User: A lysine sits in the turn between two strands of the divalent-cation tolerance protein CutA, just after a pair of tryptophans. I have that target and an antibody Fv.

Target: MNFLEVQTTFSSREEAEKVCKALIEERLAACVNLYDTRSMYWWKGMIEEEGEVIAVFKTSEDKYDALSIKLKELHSYEIPMIVAVPIVKGSREYLSWLEESLEQGV

Starting Fv: VH: EVHLQQSGPELVKPGASVKMSCKTSGYDFKYGGIHWMKQSHGKSLEWIGGIQLSLGQTTYNQKFKVRATLTVGRSSSTAYMDLRSLTSEDSAVYYCVRMRNHQGKVEQVWGAGTTVTVSS VL: DIVLTQSPGSLTVSLGQRATISCRASESIGDTPNSFLHWYQQKPGQSPKLLIYRASRLAFGIPARFNGSGSGTDFALTINPVEADDVATYFCQQDSETLDTFGGGTKLEIK

This is the structural model for those sequences.
């Protein structure tokens, strides 16, 4: 089983908490970490700055497409950043917990 | 709720300068930008320039760069535009706009406009 | 500079009919999802109001009878059905580069 960290950013903590909770409830991610961040990018000849919340989901490769689709549906951005990086190593007990958390309980 | 309150109308003579204000409320002033638009009577809009609220970085339409100066008063949450050397062609309504375009999301809040009349 | 050419300059329609306004760009301003073409409504005595962004997306609170389409250099705003409240001037705008430019406007009237 291959595991991923999937990342996105939200314009507010309120949005981040609401969307991330929905994704956890659907078992599309085992865990999400939320961080306040400052984003910078070019627009109209200026470097724009925004306060955002970055969400880092822990999930599996086989959940990525469903997670990405649902995230696009719920996200307030029209072209949200949704990028994944592989978890190349993790502790055995943690990866077992991650896999179990993606399965629905009894 | 984001709100932009613009200063009242101006009646001035050719060659004068005007400084108009755009007071913002309902959001954290340290992020985003304020843009200024000109609309002459019966004509379309022209973008004058924009100012970043956190650091005061500016960008201008070259047509207006020599005569327009954009500034920000951070403690008062107010953006300003100073127009110099006015002619009758500068008679227009001037709008401030809170514009955001990030990751495909476009949000705009418009002020009601400041009417400038240059009498000759 | 990117020049936007709107047609027609004015348009008169009956209530309940379809109105179509075109906007042609002098060079490509992107394709979906990255189209940089927006539509505004301006009623007399009011500031412009964003109707459509990124060629086809409805702005907040805009009724679905407004529809935007097109990509590259050719774009259209369609109002169907036209209601009395739609009497206004409509502008297209591009922001694909540092310099924003606007179309010349189309005045919609009801007969």

How should I read the results of mutating it?

Reply: Structures and binding outcomes alike are computer predictions, with nothing measured. Each mutant is compared with the working design, the best so far. Numbering is sequential along each chain, and residues without a heavy-chain or light-chain label are the target's.

User: The first mutant combines heavy-chain glycine 33 to serine, serine 54 to asparagine and glycine 104 to threonine with light-chain asparagine 34 to aspartate. What happens?

Reply: The starting Fv has no reliable docked position, so the old residues have no known partners. Predicted affinity is lower. The mutant's placement is also uncertain, leaving the drop unexplained.

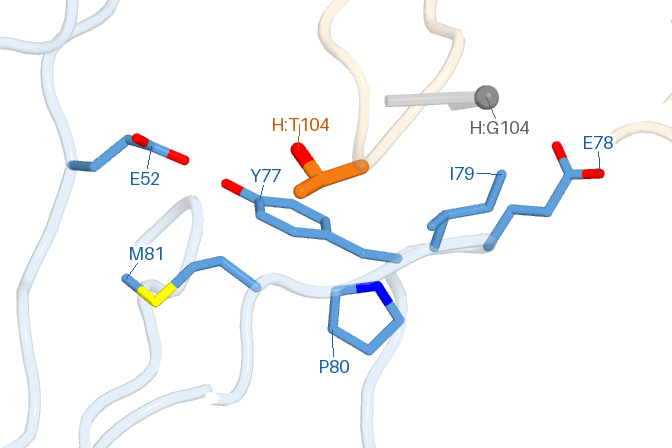
Heavy-chain glycine 104 to threonine near target Tyr77 to Met81, with the old binder overlaid on the new pose, old residue gray, new orange and target blue. Each close-up shows one of several predicted models, with close polar atoms joined by dashes; the discussion ignores those that don't recur across predictions.

User: What about heavy-chain methionine 99 to isoleucine, in CDR-H3?

Reply: The predicted effect is negative. Isoleucine branches closer to the backbone, but neither version docks convincingly enough to reveal a cause.

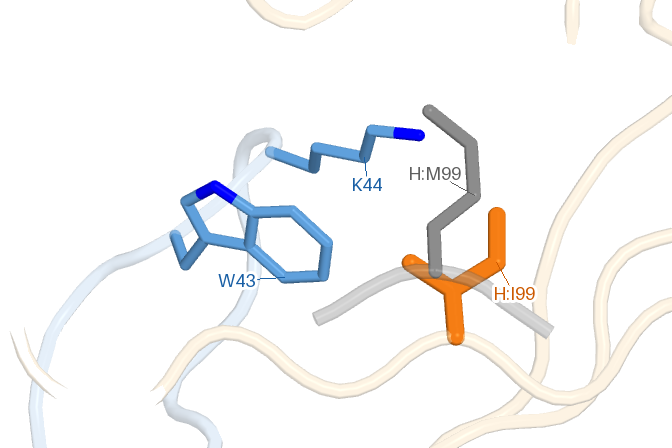
Heavy-chain methionine 99 to isoleucine, with target Trp43 and Lys44.

User: And light-chain arginine 54 to lysine, in CDR-L2?

Reply: Predicted affinity comes out lower, although the charge is kept. There is still no trustworthy complex to interpret, and the starting Fv remains the working design.

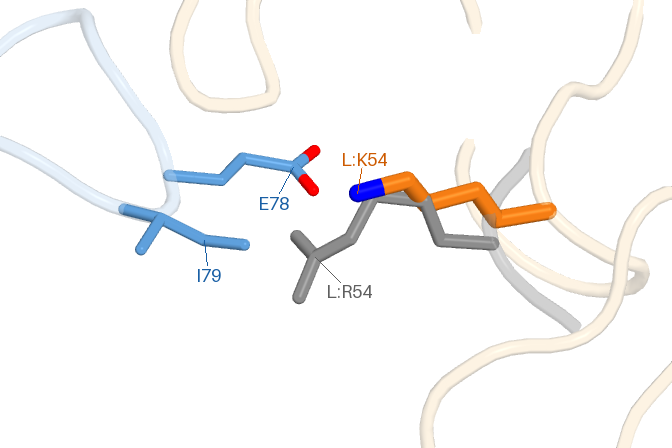
Light-chain arginine 54 to lysine, with target Glu78 and Ile79.

User: Suppose heavy-chain glycine 33 to serine, in CDR-H1, is made alone?

Reply: Predicted affinity is far higher, and this becomes the working design. The Fv now docks in a defined way, with the serine hydrogen-bonding to Glu48. Its hydroxyl probably anchors the loop to that strand, and replacing glycine may also limit flexibility. The first mutant's other mutations apparently masked this benefit.

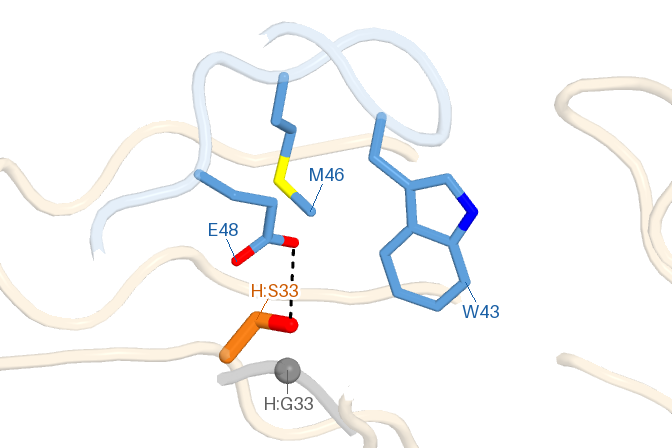
Heavy-chain glycine 33 to serine, with target Trp43, Met46 and Glu48.

User: Light-chain Glu97, in CDR-L3, only grazes Lys44. What does glutamate 97 to proline do?

Reply: Predicted affinity is about the same, so glutamate stays. The proline makes backbone hydrogen bonds with Lys44 and Gly45, light-chain Asp95 gains a salt bridge to Lys44, and heavy-chain Ser54 meets Glu49. Why these bring no net gain is unclear.

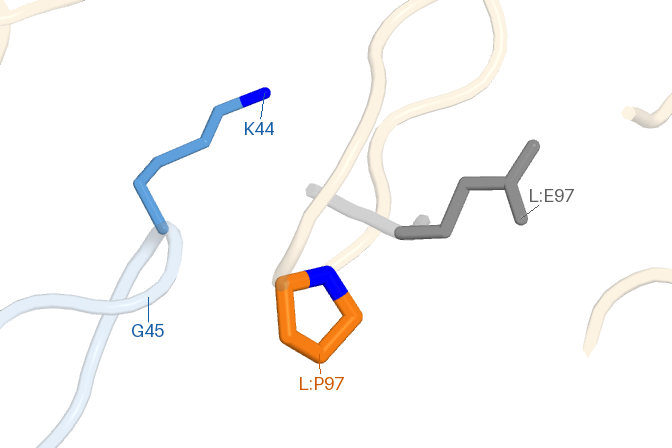
Light-chain glutamate 97 to proline, with target Lys44 and Gly45.

User: Heavy-chain Gln52, in CDR-H2, hydrogen-bonds to the Ile47 backbone. How does glutamine 52 to arginine fare?

Reply: The predicted effect is strongly negative, and the mutation is dropped. The Fv no longer has a dependable placement. Despite the glutamates nearby, arginine is probably too long for a spot where an amide reaches the backbone.

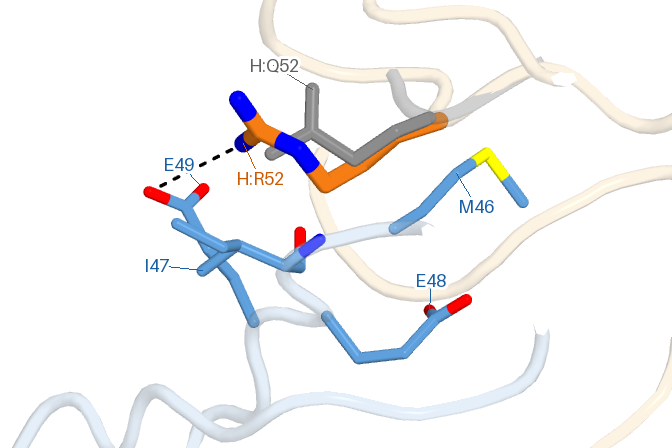
Heavy-chain glutamine 52 to arginine, with target Met46 to Glu49.

User: Next come heavy-chain tyrosine 31 to aspartate and lysine 105 to leucine, with light-chain phenylalanine 36 to glutamate and aspartate 100 to serine. What do they replace?

Reply: Heavy-chain Tyr31 hydrogen-bonds to Arg38 and lies against it and Glu49 to Gly51, while heavy-chain Lys105 bonds to Ser76 and contacts Tyr77. Light-chain Phe36 has no lasting partner, and light-chain Asp100 salt-bridges Lys44.

Predicted affinity is higher, and all four enter the working design. Heavy-chain Asp31 salt-bridges Arg38 and bonds to the Gly51 backbone, and heavy-chain Leu105 rests on Tyr77. Light-chain Ser100 hardly reaches Lys44, but light-chain Asp95 takes over that salt bridge and Ser96 adds a backbone bond. The charge match at Arg38 plausibly helps, though no single mutation can be credited.

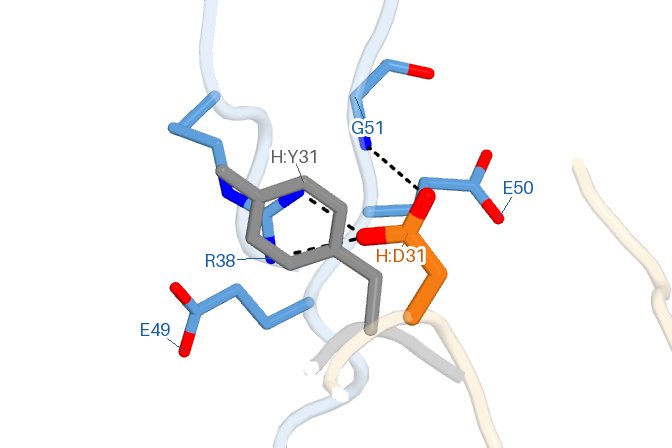
Heavy-chain tyrosine 31 to aspartate, with target Arg38, Glu50 and Gly51.

User: Heavy-chain Gln57 bonds to the Gly45 and Ile47 backbone, and heavy-chain Met99 touches Trp43. What about glutamine 57 to methionine with methionine 99 to isoleucine?

Reply: This pair has lower predicted affinity and is set aside. The isoleucine still meets Trp43, and the new methionine lies against Trp42, Met46 and Ile47 without the amide's hydrogen bonds. Heavy-chain Gln52 also loses Ile47, and heavy-chain Arg100 its salt bridge to Glu52. Nonpolar contact seems a poor substitute along this strand edge, although the isoleucine, unfavorable earlier, may contribute.

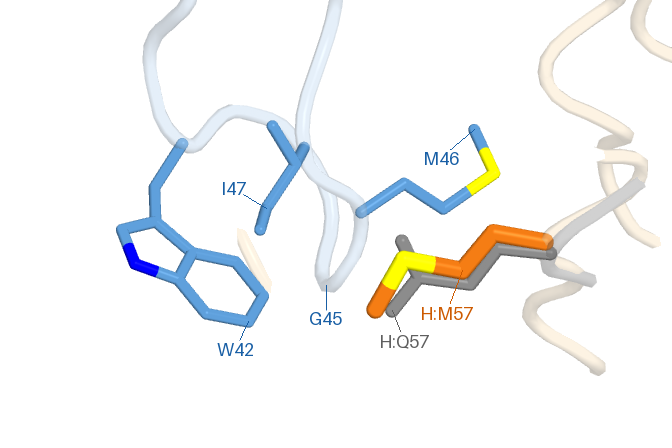
Heavy-chain glutamine 57 to methionine, with target Trp42 and Gly45 to Ile47.

User: Heavy-chain Gly32 pairs backbone to backbone with Glu49, and light-chain Arg57 salt-bridges Glu78. What follows from glycine 32 to arginine plus arginine 57 to phenylalanine?

Reply: The predicted effect is positive, and both are carried forward. Heavy-chain Arg32 keeps the backbone pairing and adds a salt bridge to Glu50, while light-chain Phe57 contacts Glu78 without one. Heavy-chain Ser33, Arg100 and Gln103 gain hydrogen bonds to Glu48, Ser11 and Thr9 respectively. Positive charge probably suits this acidic strand, but the two mutations' shares cannot be separated.

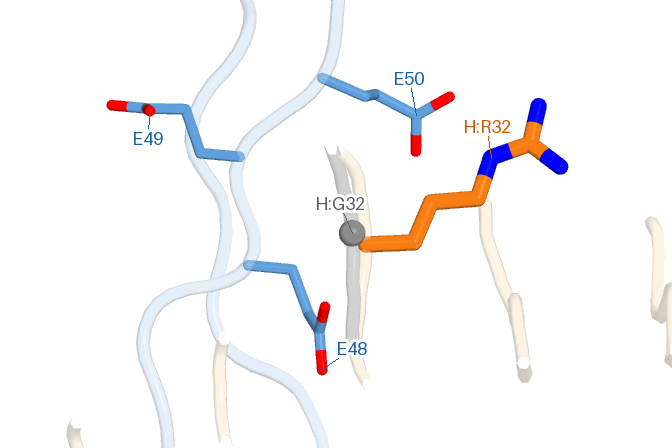
Heavy-chain glycine 32 to arginine, with target Glu48, Glu49 and Glu50.

User: Light-chain Phe57 now rests on Glu78, and light-chain Leu99 skims Lys44. How about phenylalanine 57 to leucine and leucine 99 to valine?

Reply: The predicted effect is neutral, so neither is kept. The new leucine still covers Glu78, suggesting a ring is optional, and the valine has no stable contact. Light-chain Thr98 engages Lys44, perhaps offsetting bonds lost from light-chain Tyr53 to Glu78 and heavy-chain Gln57 to Gly45.

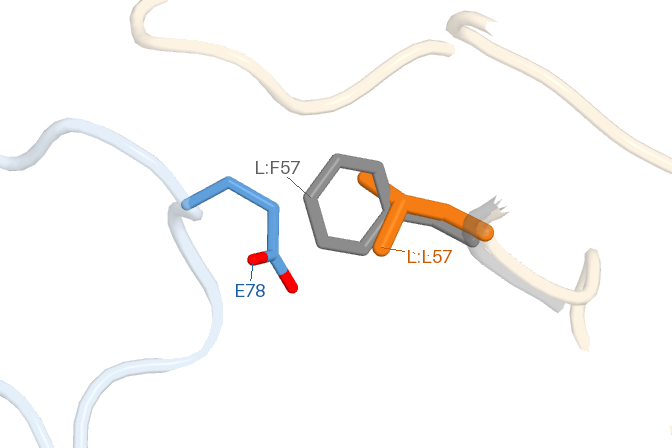
Light-chain phenylalanine 57 to leucine, with target Glu78.

User: Consider heavy-chain aspartate 31 to glutamine and glutamine 103 to leucine, with light-chain arginine 54 to isoleucine and glutamate 97 to aspartate.

Reply: Heavy-chain Asp31 holds Arg38, and heavy-chain Gln103 lies along Tyr77 to Met81, hydrogen-bonding to Thr9 and the Met81 backbone. Light-chain Arg54 brushes Ile79, and light-chain Glu97 leans on Lys44.

Predicted affinity is much lower. Heavy-chain Gln31 loses steady contact, and heavy-chain Leu103 keeps backbone pairing with Glu78 and Ile79 but loses Thr9 and Met81. Both light-chain contacts fade. The missing salt bridge and amide bonds are likely causes, though neither is isolated.

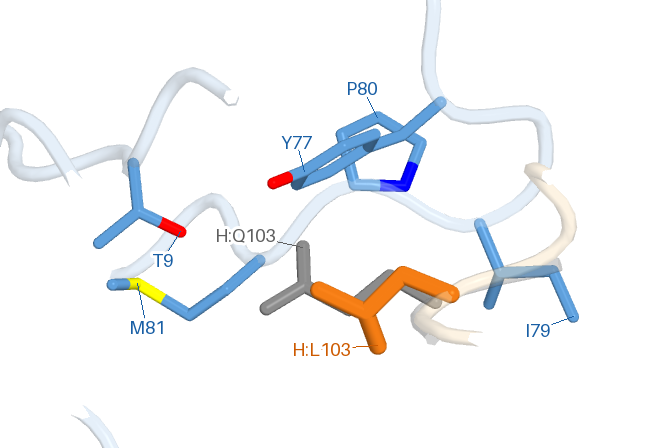
Heavy-chain glutamine 103 to leucine, with target Thr9, Tyr77 and Ile79 to Met81.

User: Heavy-chain Ser33 bonds to Glu48 through both side chain and backbone. What does serine 33 to glutamate give?

Reply: A large negative predicted effect. The glutamate presses against Met46 and Glu48, putting like charges together, and heavy-chain Asp31, Arg32 and Gln57 lose bonds to the target backbone. Repulsion and bulk probably disturb the strand contact. With glycine also far behind, this position appears to need a small hydrogen-bond donor.

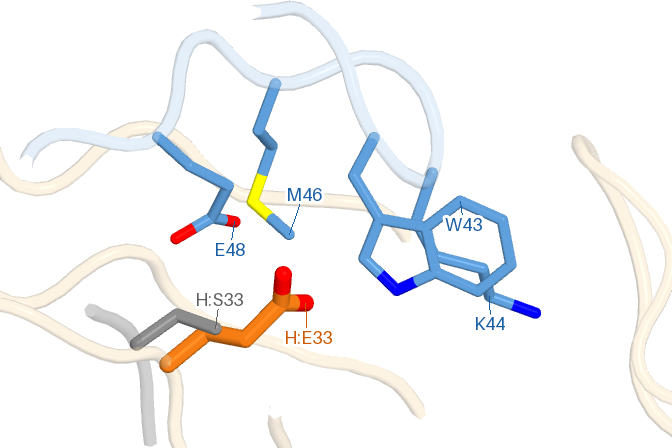
Heavy-chain serine 33 to glutamate, with target Trp43, Met46 and Glu48.

User: What about heavy-chain arginine 32 to tyrosine, isoleucine 51 to valine, asparagine 101 to tyrosine and glutamine 103 to asparagine?

Reply: In that order, the old residues salt-bridge Glu50, graze Met46, touch Trp43, and bond to Thr9 and Met81. Together the mutations leave predicted affinity far lower. Heavy-chain Tyr32 cannot form the salt bridge, Val51 changes little, and Tyr101 adds a backbone bond to Tyr41. Heavy-chain Asn103 bonds to Ile79 but misses Thr9 and Met81. Lost charge and shorter reach may both matter, and the latter fits the idea that position 103 needs a full-length amide.

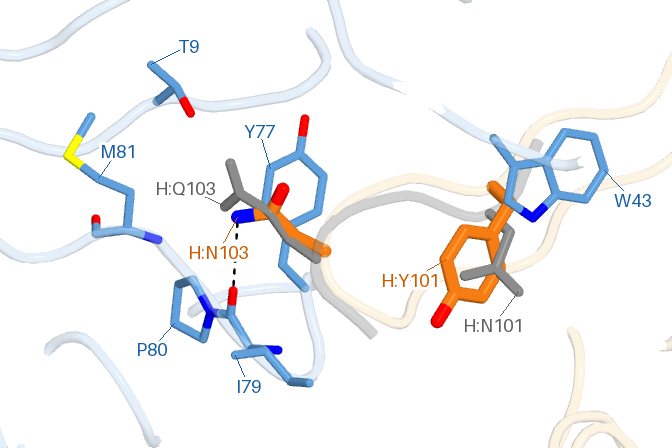
Heavy-chain glutamine 103 to asparagine and asparagine 101 to tyrosine, with target Thr9, Trp43, Ile79 and Met81.

User: And heavy-chain arginine 100 to tyrosine, with light-chain proline 33 to phenylalanine, tyrosine 53 to leucine and threonine 98 to serine?

Reply: Heavy-chain Arg100 salt-bridges Glu50 and Glu52 and bonds to Ser11 and Tyr77. Light-chain Pro33 has no regular partner, light-chain Tyr53 in the framework bonds to Glu78, and light-chain Thr98 just reaches Lys44.

Predicted affinity ends up much lower, so the working design stands. Heavy-chain Tyr100 hydrogen-bonds to Glu50 and Tyr77 but offers no charge. Light-chain Phe33 finds Ile79, while Leu53 and Ser98 on that chain lose contact. Removing a cation from between glutamates is a likely cost, possibly compounded by releasing Glu78.

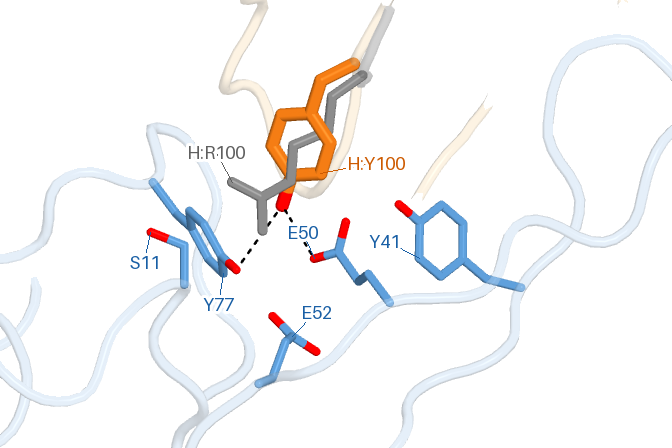
Heavy-chain arginine 100 to tyrosine, with target Ser11, Glu50, Glu52 and Tyr77.

User: Light-chain Ser96 bonds to Lys44 through its backbone. What does serine 96 to glycine do?

Reply: It leaves predicted affinity essentially unchanged, and serine stays. Glycine makes the same bond, so the side chain seems dispensable.

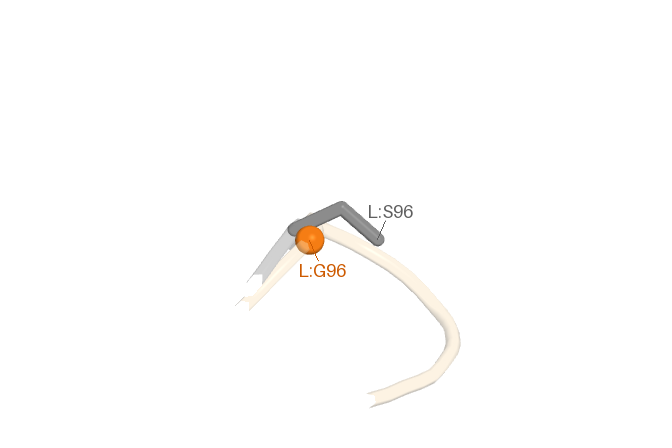
Light-chain serine 96 to glycine, with no target residue near enough to draw.

User: Heavy-chain Asn101 touches Trp43, and light-chain Glu36 has no consistent partner. What about asparagine 101 to serine and glutamate 36 to phenylalanine?

Reply: No real difference in predicted affinity emerges, and neither is adopted. The serine still meets Trp43, the restored phenylalanine stays unengaged, and the backbone bond to Lys44 shifts from light-chain Ser96 to Thr98. Light-chain position 36 probably contributed little to the earlier gain.

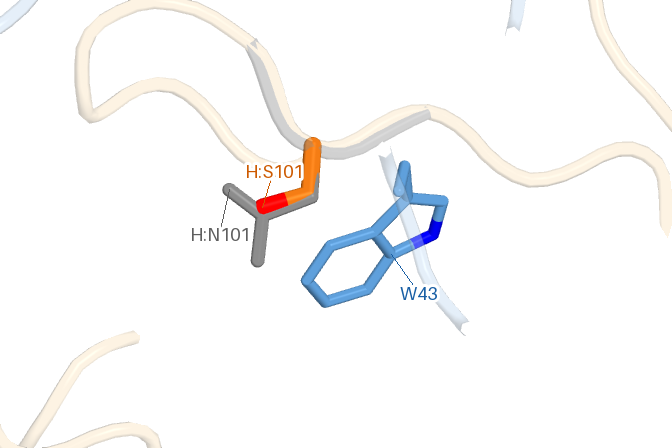
Heavy-chain asparagine 101 to serine, with target Trp43.

User: Which design is best overall?

Reply: The working design, with heavy-chain Asp31, Arg32, Ser33 and Leu105 and light-chain Glu36, Phe57 and Ser100. Its predicted affinity is far higher than the start's, and its interface is modelled with confidence.

Final Fv: VH: EVHLQQSGPELVKPGASVKMSCKTSGYDFKDRSIHWMKQSHGKSLEWIGGIQLSLGQTTYNQKFKVRATLTVGRSSSTAYMDLRSLTSEDSAVYYCVRMRNHQGLVEQVWGAGTTVTVSS VL: DIVLTQSPGSLTVSLGQRATISCRASESIGDTPNSELHWYQQKPGQSPKLLIYRASFLAFGIPARFNGSGSGTDFALTINPVEADDVATYFCQQDSETLSTFGGGTKLEIK

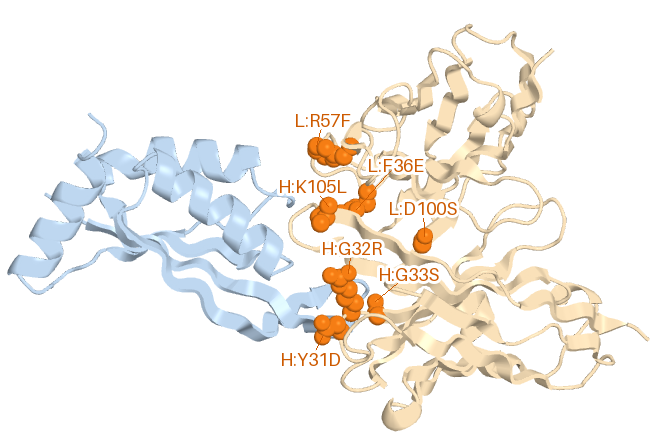
The whole final complex, target pale blue and binder pale orange, with side chains that differ from the start as orange spheres.

User: What does this target want from a binder?

Reply: The predictions favor hydrogen bonds and matched charges along Gly45 to Glu52. The clearest case is a small donor, heavy-chain Ser33, facing Glu48. Heavy-chain Gln52 and Gln57 supply amides for the exposed backbone, heavy-chain Asp31 answers Arg38, and heavy-chain Arg32 and Arg100 meet the acidic patch at Glu50 and Glu52.

They also favor heavy-chain Gln103 reaching Thr9 and Met81, with heavy-chain Leu105 against Tyr77 and light-chain Tyr53 at Glu78. Light-chain Asp95 pairs with Lys44, while neighboring CDR-L3 side chains tolerate some change. Much of this rests on combined mutations, so individual contributions are less certain.

The predictions argue against an acid at heavy-chain 33, arginine at heavy-chain 52, neutralizing the charged anchors, and trading the bonding glutamines for nonpolar or shorter residues.